# Fitting a minibinder to a DUF3126 domain-containing protein

How does a binder cover a surface where oily side chains lie among charged ones? Burying nonpolar groups is generally favorable, but a charge stripped of its water needs a new partner. This site on a DUF3126 domain-containing protein from Pseudomonadota poses both problems, mixing phenylalanine, methionine and leucine with acidic and basic residues.

Target sequence: MKKDELAKLQAYLRKTFGAPSLEVRPQPKKDDMAEVFINGEFVAALYREEDEGEISYQLQMAILDMDLEGV

The starting minibinder, 90 residues long: SKEELKELYSELMSNPKVEEEINENGEKIYVVSVDVEYEGEVYTLRIPLKEPPENVSKEEIFKKFVKNLRRYGILKNVKSEEEALEAALQ

Folding the sequences together gives this model.
């Protein structure tokens, strides 16, 4: 994923979730993947998809049972 | 699996990469990384730390990597990071 693409995703997610500390970082081994960090914690993966020239992004946030114990 | 947890622990102990970065607030952070393989694909997992990894226990770093593996869906059937650590040390 390109640098400006990641920056736009970061800005969008920060605004959408109201999370100014949210950071989008590239997955070093996967060009179609990025990682979402909040306050230094990895919380979700981003997957770039392309179908018939249309580009979309899937945000996958796995919520573990242990994540719910701290609320 | 227990074998996967032991491999992660062994890889952590084999001197994972550590890179220094400056965050958006001008603060120095330390990014510890390891490479893992899952279903023929290689992933780089990263743990950003606010202090040098020498000042953080290997157990705590291992637990953070376990959590990342669970969020990726690579590691399943683990009830806690502490359980994963115990399994890795057996």
């Amino acid at each position: 994923m390109k640098k400006d693409e990641l920056a736009k995703l970061q800005a969008y997610l920060r605004k959408t979730f109201g999370a100014p500390s949210l950071e989008v970082r590239p997955q070093p081994k996967k060009d179609d993947m990025a990682e979402v960090f909040i306050n230094g914690e990895f919380v979700a993966a981003l997957y770039r998809e392309e179908d018939e020239g249309e580009i979309s992004y899937q945000l996958q946030m796995a919520i573990l049972d242990m994540d719910l114990e701290g609320v | 699996s227990k074998e996967e947890l032991k491999e992660l622990y062994s890889e952590l102990m084999s001197n994972p990469k550590v890179e220094e970065e400056i965050n958006e607030n001008g603060e120095k952070i330390y990014v510890v990384s390891v490479d893992v393989e899952y279903e023929g694909e290689v992933y780089t997992l990263r743990i950003p730390l606010k202090e040098p990894p020498e000042n953080v226990s290997k157990e705590e770093i291992f637990k953070k990597f376990v959590k990342n593996l669970r969020r990726y869906g690579i590691l399943k059937n683990v009830k806690s990071e502490e359980e994963a650590l115990e399994a890795a040390l057996q």

All structures and binding changes described here come from a computer model's assessment of predicted interfaces, not from measurement. Each variant makes one or more swaps in the template, the best design so far, and is compared with it.

## 1. Arginine 70 to methionine

Binder Arg70, in helix 2, rests against target Leu64 and forms a salt bridge with target Asp65. The swap is predicted to be neutral, so the template stays. Methionine keeps the leucine contact and reaches target Met66, as binder Lys67 now does too. The added nonpolar contact may offset the lost charge pair.

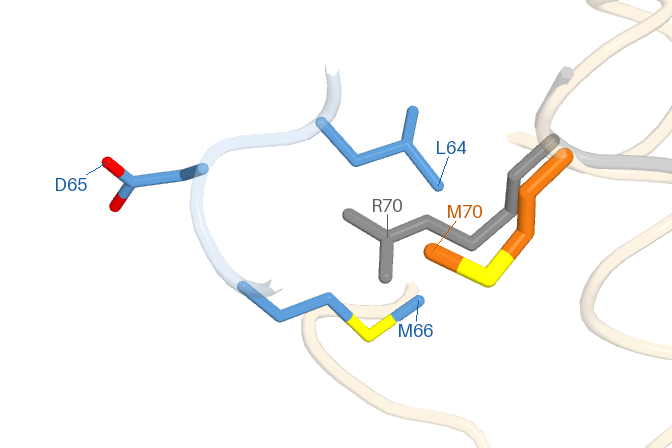
Arginine 70 to methionine, with the old side chain in gray, the new one in orange, and target Leu64, Asp65 and Met66 in blue. Only one of the repeated predictions is pictured each time, with dashes for its possible hydrogen bonds; only those that persist from model to model count as bonds in the text.

## 2. Aspartate 35 to proline

In strand 2, binder Asp35 pairs with target Lys29. Proline is predicted to weaken binding greatly and is discarded. No reliable bound arrangement emerges. Proline removes both the negative charge and a backbone hydrogen-bond donor, so it may disturb the strand as well as the salt bridge.

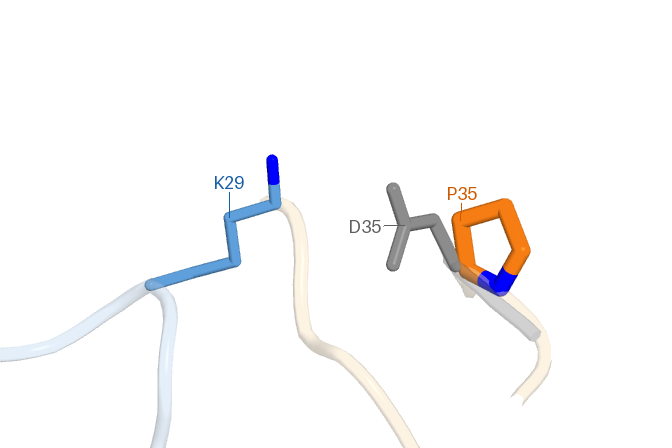
Aspartate 35 to proline, beside target Lys29.

## 3. Glutamate 41 to phenylalanine, arginine 46 to proline, proline 48 to arginine, asparagine 68 to tyrosine

Along strand 3, binder Glu41 pairs with target Lys30, Arg46 contacts target Pro26, Pro28 and Glu35, and Pro48 lies against target Phe37 and Gly40. In helix 2, binder Asn68 touches target Phe42. Together the swaps are predicted to be deleterious, and none is kept. The model cannot place this binder with confidence. Lost salt bridges and a new proline within a strand are plausible causes, but their effects cannot be separated.

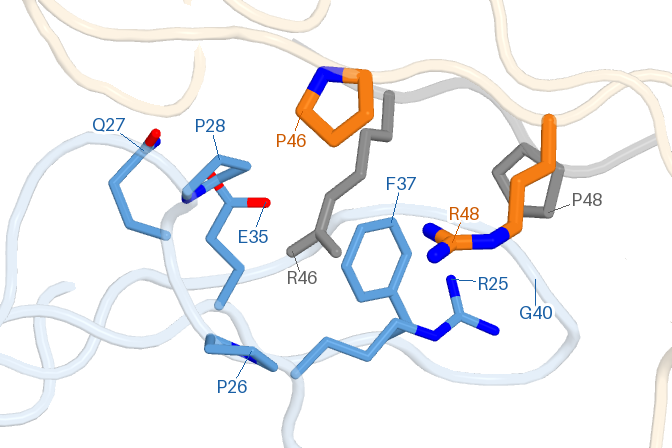
Arginine 46 to proline and proline 48 to arginine, with target Arg25, Pro26, Gln27, Pro28, Glu35, Phe37 and Gly40.

## 4. Glutamate 41 to serine

Here binder Glu41, the partner of target Lys30, changes alone. Serine is predicted to weaken binding, and glutamate stays. The new contacts are uncertain, but a short, uncharged side chain cannot form a salt bridge, which suggests that this pairing matters.

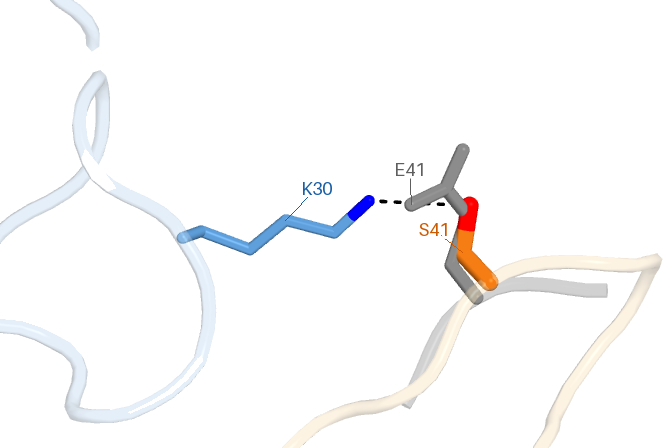
Glutamate 41 to serine, beside target Lys30.

## 5. Arginine 71 to methionine

Binder Arg71, in helix 2, forms salt bridges with target Glu41 and Asp67. It also hydrogen-bonds to the backbone of target Phe42 and lies against that residue and the target's Val43, Ala62 and Leu64. The swap is predicted to be deleterious and is dropped. The modelled complex is too uncertain to interpret. Methionine resembles arginine's nonpolar stem, so the missing charged, hydrogen-bonding tip is the likely problem.

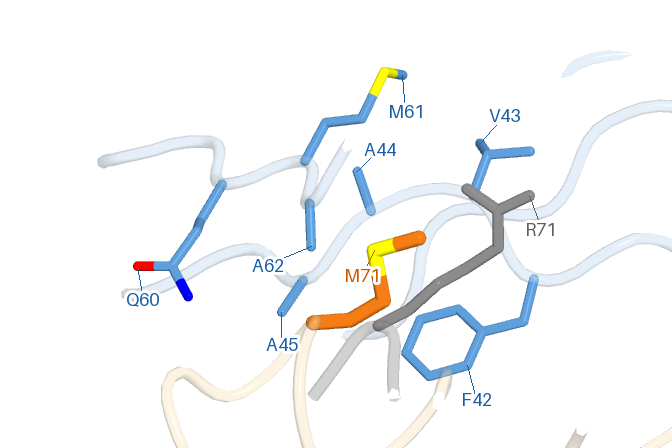
Arginine 71 to methionine, with target Phe42, Val43, Ala44, Ala45, Gln60, Met61 and Ala62.

## 6. Arginine 46 to threonine

Binder Arg46 pairs with target Glu35, hydrogen-bonds to the backbone of target Pro26, touches target Pro28 and sits near target Arg25. Threonine is predicted to strengthen binding, and this variant becomes the template.

Thr46 only grazes the target's Arg25, Glu35 and Phe37, and binder Lys67 loses its salt bridge to target Asp67. The benefit may come from ending the repulsion between two arginines, and from threonine's branched side chain, which suits a strand. A residue with many contacts can still carry a net cost.

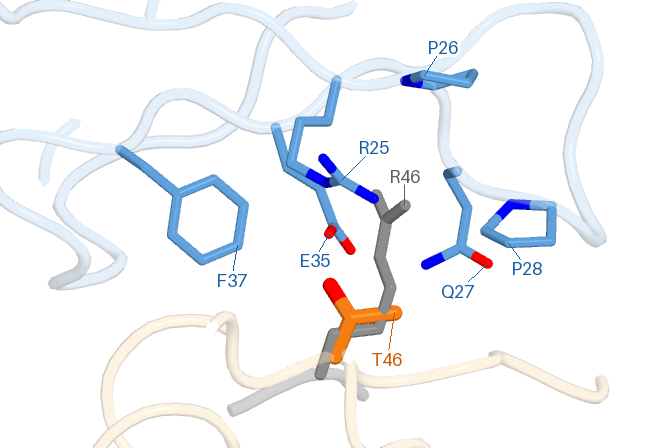
Arginine 46 to threonine, with target Arg25, Pro26, Gln27, Pro28, Glu35 and Phe37.

## 7. Proline 16 to leucine

Binder Pro16 lies in a loop and has no lasting contact with the target. The swap is predicted to be beneficial, so Leu16 joins the template.

Leucine does not engage the target either, but contacts shift elsewhere. Binder Val31 meets target Arg25, Thr46 settles against target Phe37, and Lys67 regains target Asp67. Meanwhile binder Thr44 loses a hydrogen bond to target Lys29, and Arg71 stops packing against target Ala62. The loop may adjust how the binder sits, though the contacts give no direct explanation.

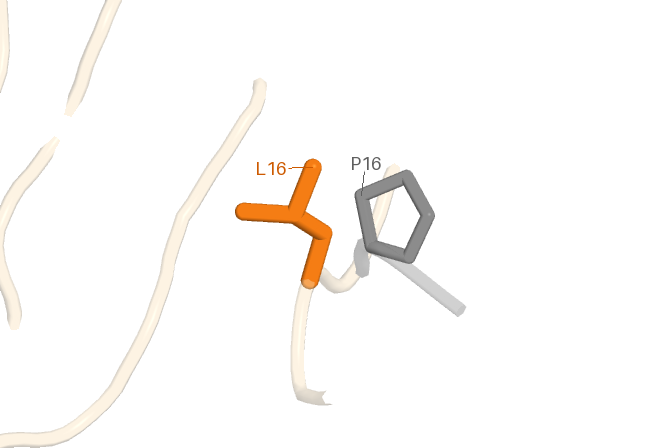
Proline 16 to leucine, with no target residue near enough to draw.

## 8. Glutamate 24 to tyrosine, lysine 64 to glutamate, arginine 71 to methionine, tyrosine 72 to isoleucine

Binder Glu24, in a loop, pairs with target Arg14. In the binder's helix 2, Lys64 has no steady partner, while Arg71 engages target Phe42, Val43, Ala62 and Asp67. Binder Tyr72 hydrogen-bonds to target Gln27 and Glu35 and rests on target Met33 and Phe42.

This combination is predicted to weaken binding sharply, and the template stands. The model finds no convincing placement. Several polar interactions are presumably lost together. Met71 is already unfavorable alone in variant 5, but each swap's share here is unknown.

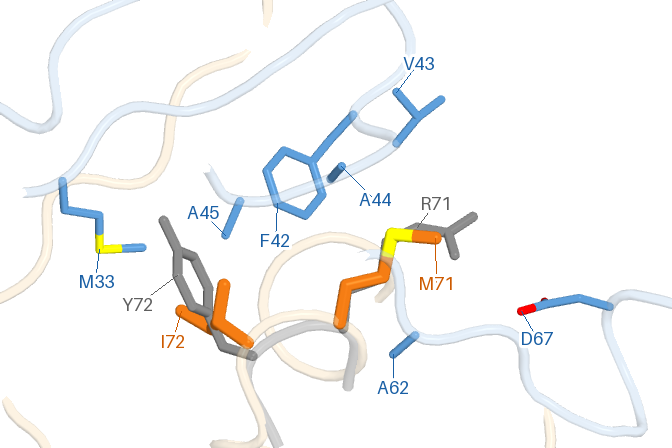
Arginine 71 to methionine and tyrosine 72 to isoleucine, with target Met33, Phe42, Val43, Ala44, Ala45, Ala62 and Asp67.

## 9. Lysine 17 to glutamate

Binder Lys17, in strand 1, makes no persistent target contact. Reversing its charge is predicted to be neutral, and lysine stays. Glutamate finds no partner either, which probably explains the indifference.

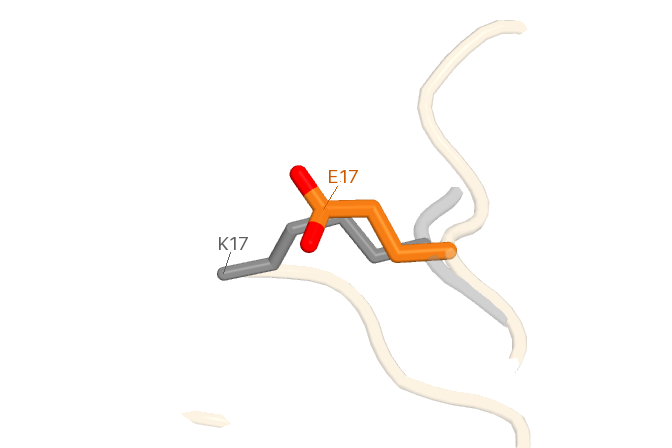
Lysine 17 to glutamate, with no target residue within drawing range.

## 10. Asparagine 68 to isoleucine

Binder Asn68 sets a polar side chain against target Phe42. Isoleucine is predicted to strengthen binding and is carried forward. It touches the same phenylalanine, while binder Val31 eases away from target Arg25 and Tyr72 loses its hydrogen bond to target Gln27. A hydrocarbon probably suits the aromatic ring better than an amide does, since it can be buried without giving up hydrogen bonds to water.

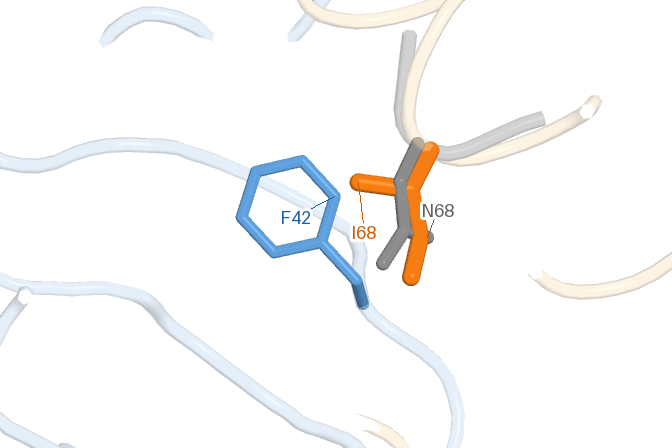
Asparagine 68 to isoleucine, beside target Phe42.

## 11. Arginine 70 to phenylalanine

Binder Arg70 still touches target Leu64 and pairs with target Asp65. Phenylalanine is predicted to be strongly deleterious and is rejected. The ring contacts target Leu64 and Met66, and binder Ser80 loses touch with that methionine. Variant 1 gives up the same salt bridge for the same partners with no net penalty, so charge loss alone is an unlikely cause. The rigid, bulky ring may fit less well than a flexible chain.

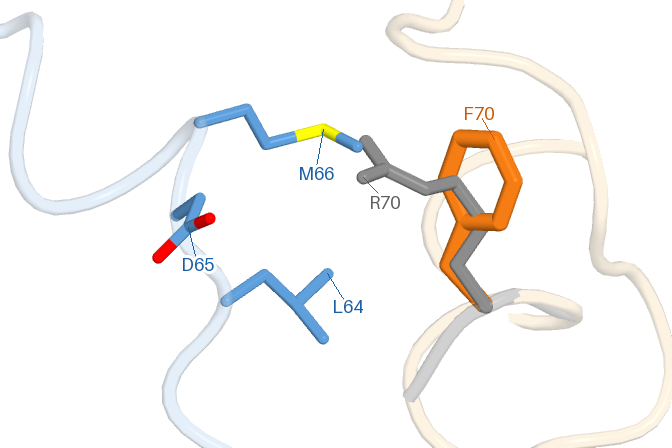
Arginine 70 to phenylalanine, with target Leu64, Asp65 and Met66.

## 12. Lysine 58 to glutamate

Binder Lys58 belongs to helix 2 and has no regular partner on the target. The swap is predicted to leave binding about the same and is not adopted. Glutamate also makes no steady contact, so the charge here seems to matter little.

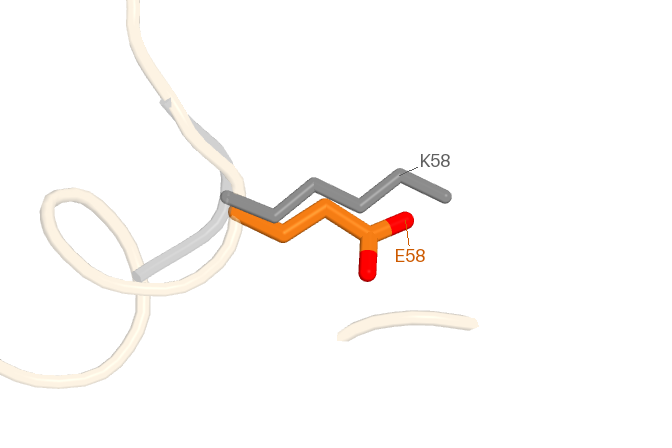
Lysine 58 to glutamate, with no target residue close enough to show.

## 13. Proline 48 to phenylalanine

Binder Pro48 lies against target Phe37 and Gly40. Phenylalanine is predicted to be neutral, leaving the template unchanged. It keeps both contacts and adds target Arg25, and binder Tyr72 recovers its hydrogen bond to target Gln27. However, binder Glu24 loses a hydrogen bond to target Gln10 and approaches the like-charged target Glu23. These gains and losses may cancel.

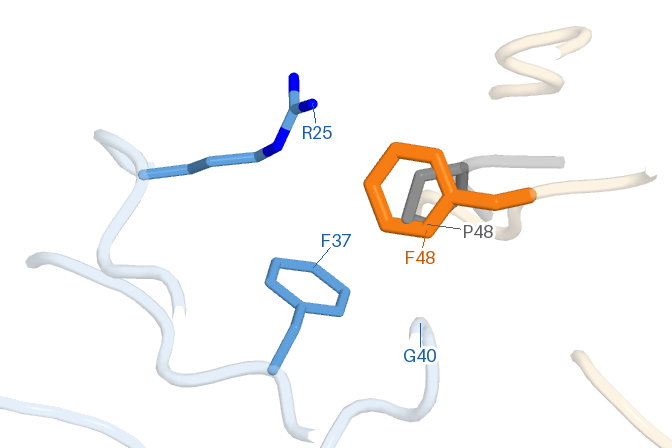
Proline 48 to phenylalanine, with target Arg25, Phe37 and Gly40.

## 14. Arginine 71 to proline

In the current template, binder Arg71 pairs with target Glu41 and Asp67, hydrogen-bonds to the target backbone at Phe42 and Ala62, and leans on target Phe42 and Val43. Proline is predicted to weaken binding severely and is set aside. No dependable complex results. Proline cannot supply those polar interactions and probably distorts helix 2 as well.

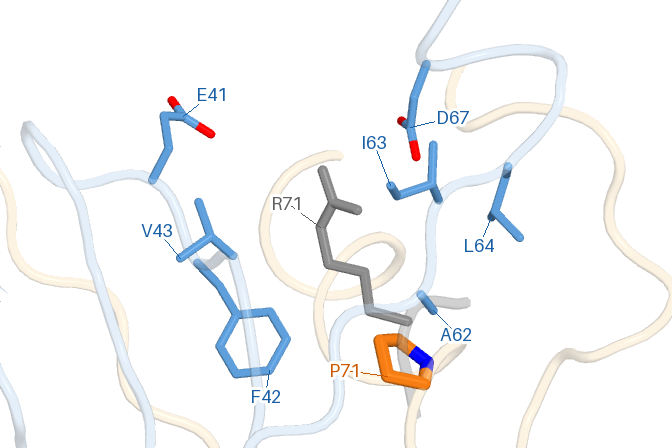
Arginine 71 to proline, with target Glu41, Phe42, Val43, Ala62, Ile63, Leu64 and Asp67.

## 15. Arginine 71 to lysine

The same binder arginine, with its acidic partners and backbone hydrogen bonds, now becomes lysine. This is predicted to be neutral, and arginine remains. Lys71 keeps the salt bridge to target Asp67 and the hydrogen bond to target Ala62, and lies along the target's Phe42, Val43, Ala62 and Leu64. Target Glu41 pairs with binder Lys64 in place of Lys67. A long stem with a hydrogen-bonding, positive tip apparently preserves what matters.

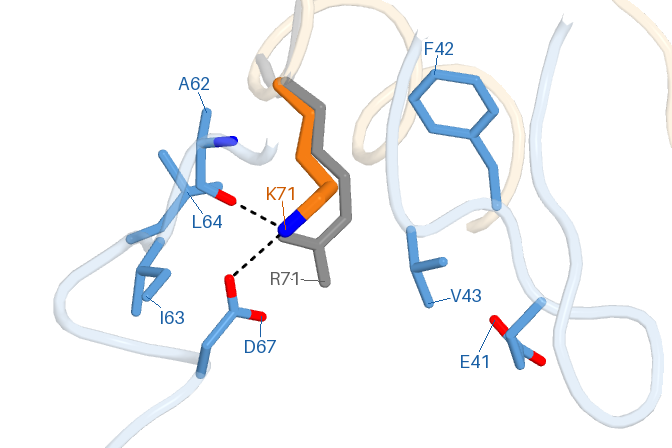
Arginine 71 to lysine, with target Glu41, Phe42, Val43, Ala62, Ile63, Leu64 and Asp67.

## 16. Valine 31 to glutamine

Binder Val31, in strand 2, only brushes target Arg25. The swap is predicted to be highly deleterious, so valine stays. Glutamine makes similarly faint contact, while binder Tyr72 gains a hydrogen bond to target Gln27 and Glu24 loses one to target Gln10. These shifts do not explain so large an effect. Valine may instead support the binder's own sheet.

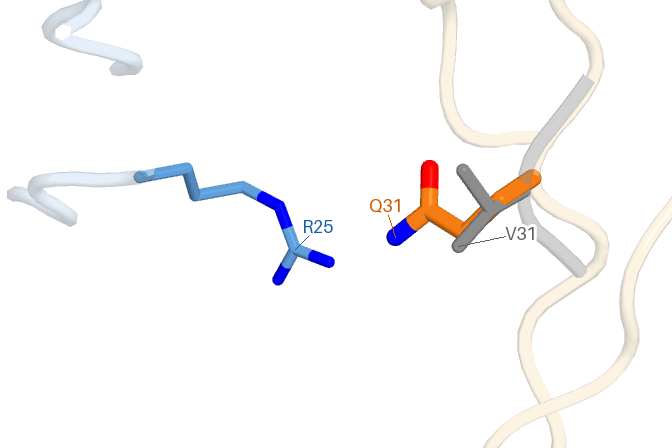
Valine 31 to glutamine, beside target Arg25.

## 17. Leucine 5 to methionine, proline 48 to leucine, arginine 70 to methionine, arginine 71 to tyrosine

Binder Leu5, in helix 1, has no stable target contact, and Pro48 touches target Phe37 and Gly40. Binder Arg70 engages target Leu64 and Asp65, and Arg71 engages target Glu41, Phe42, Val43, Ala62 and Asp67. The set is predicted to strengthen binding and becomes the template.

Binder Met5 finds no target partner, Leu48 adds target Arg25, and Met70 lies against target Leu64 and Met66. Binder Tyr71 covers target Phe42, Ala62 and Leu64 and hydrogen-bonds to target Asp67. Binder Lys64 takes over target Glu41 from Lys67, which replaces binder Ser80 against target Met66. Tyrosine may work where methionine does not because it combines packing with a polar tip, but no single swap can be credited.

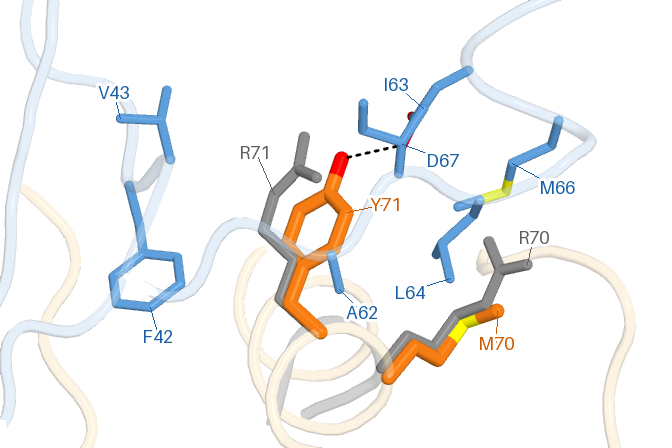
Arginine 71 to tyrosine and arginine 70 to methionine, with target Phe42, Val43, Ala62, Ile63, Leu64, Met66 and Asp67.

## The resulting design

Variant 17 is the best design overall. It combines its own four swaps with Leu16, Thr46 and Ile68. Its interface is modelled with confidence, and the accumulated swaps are predicted to strengthen binding greatly over the start.

Final sequence: SKEEMKELYSELMSNLKVEEEINENGEKIYVVSVDVEYEGEVYTLTILLKEPPENVSKEEIFKKFVKILMYYGILKNVKSEEEALEAALQ

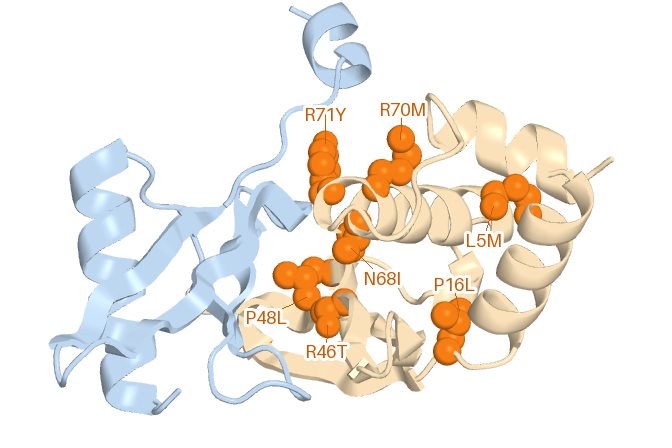
The whole final complex, with the target in pale blue, the binder in pale orange and side chains that differ from the start as orange spheres.

## What this target wants from a binder

The predictions favor a largely nonpolar face on binder helix 2. Binder Ile68 covers target Phe42, and Tyr72 touches target Met33, Phe42 and Ala45 while hydrogen-bonding to target Glu35. Binder position 71 suits a side chain that both packs and offers a polar group to target Asp67: arginine, lysine or, alongside other swaps, tyrosine. Position 70 accepts flexible arginine or methionine against target Leu64.

On binder strand 3, the predictions favor small, uncharged threonine at 46, near target Arg25 and Phe37, and tolerate several nonpolar residues at 48. Binder Val42, Tyr43 and Thr44 line the target's Gln27 to Lys30 stretch, though no variant tests them. Binder Asp35 and Glu41 are best kept acidic for target Lys29 and Lys30. Binder Glu21 and Glu24 likewise meet target Arg25 and Arg14, but neither is tested alone.

In the binder, the predictions argue against proline at 35 or 71, methionine at 71, serine at 41, phenylalanine at 70 and glutamine at 31.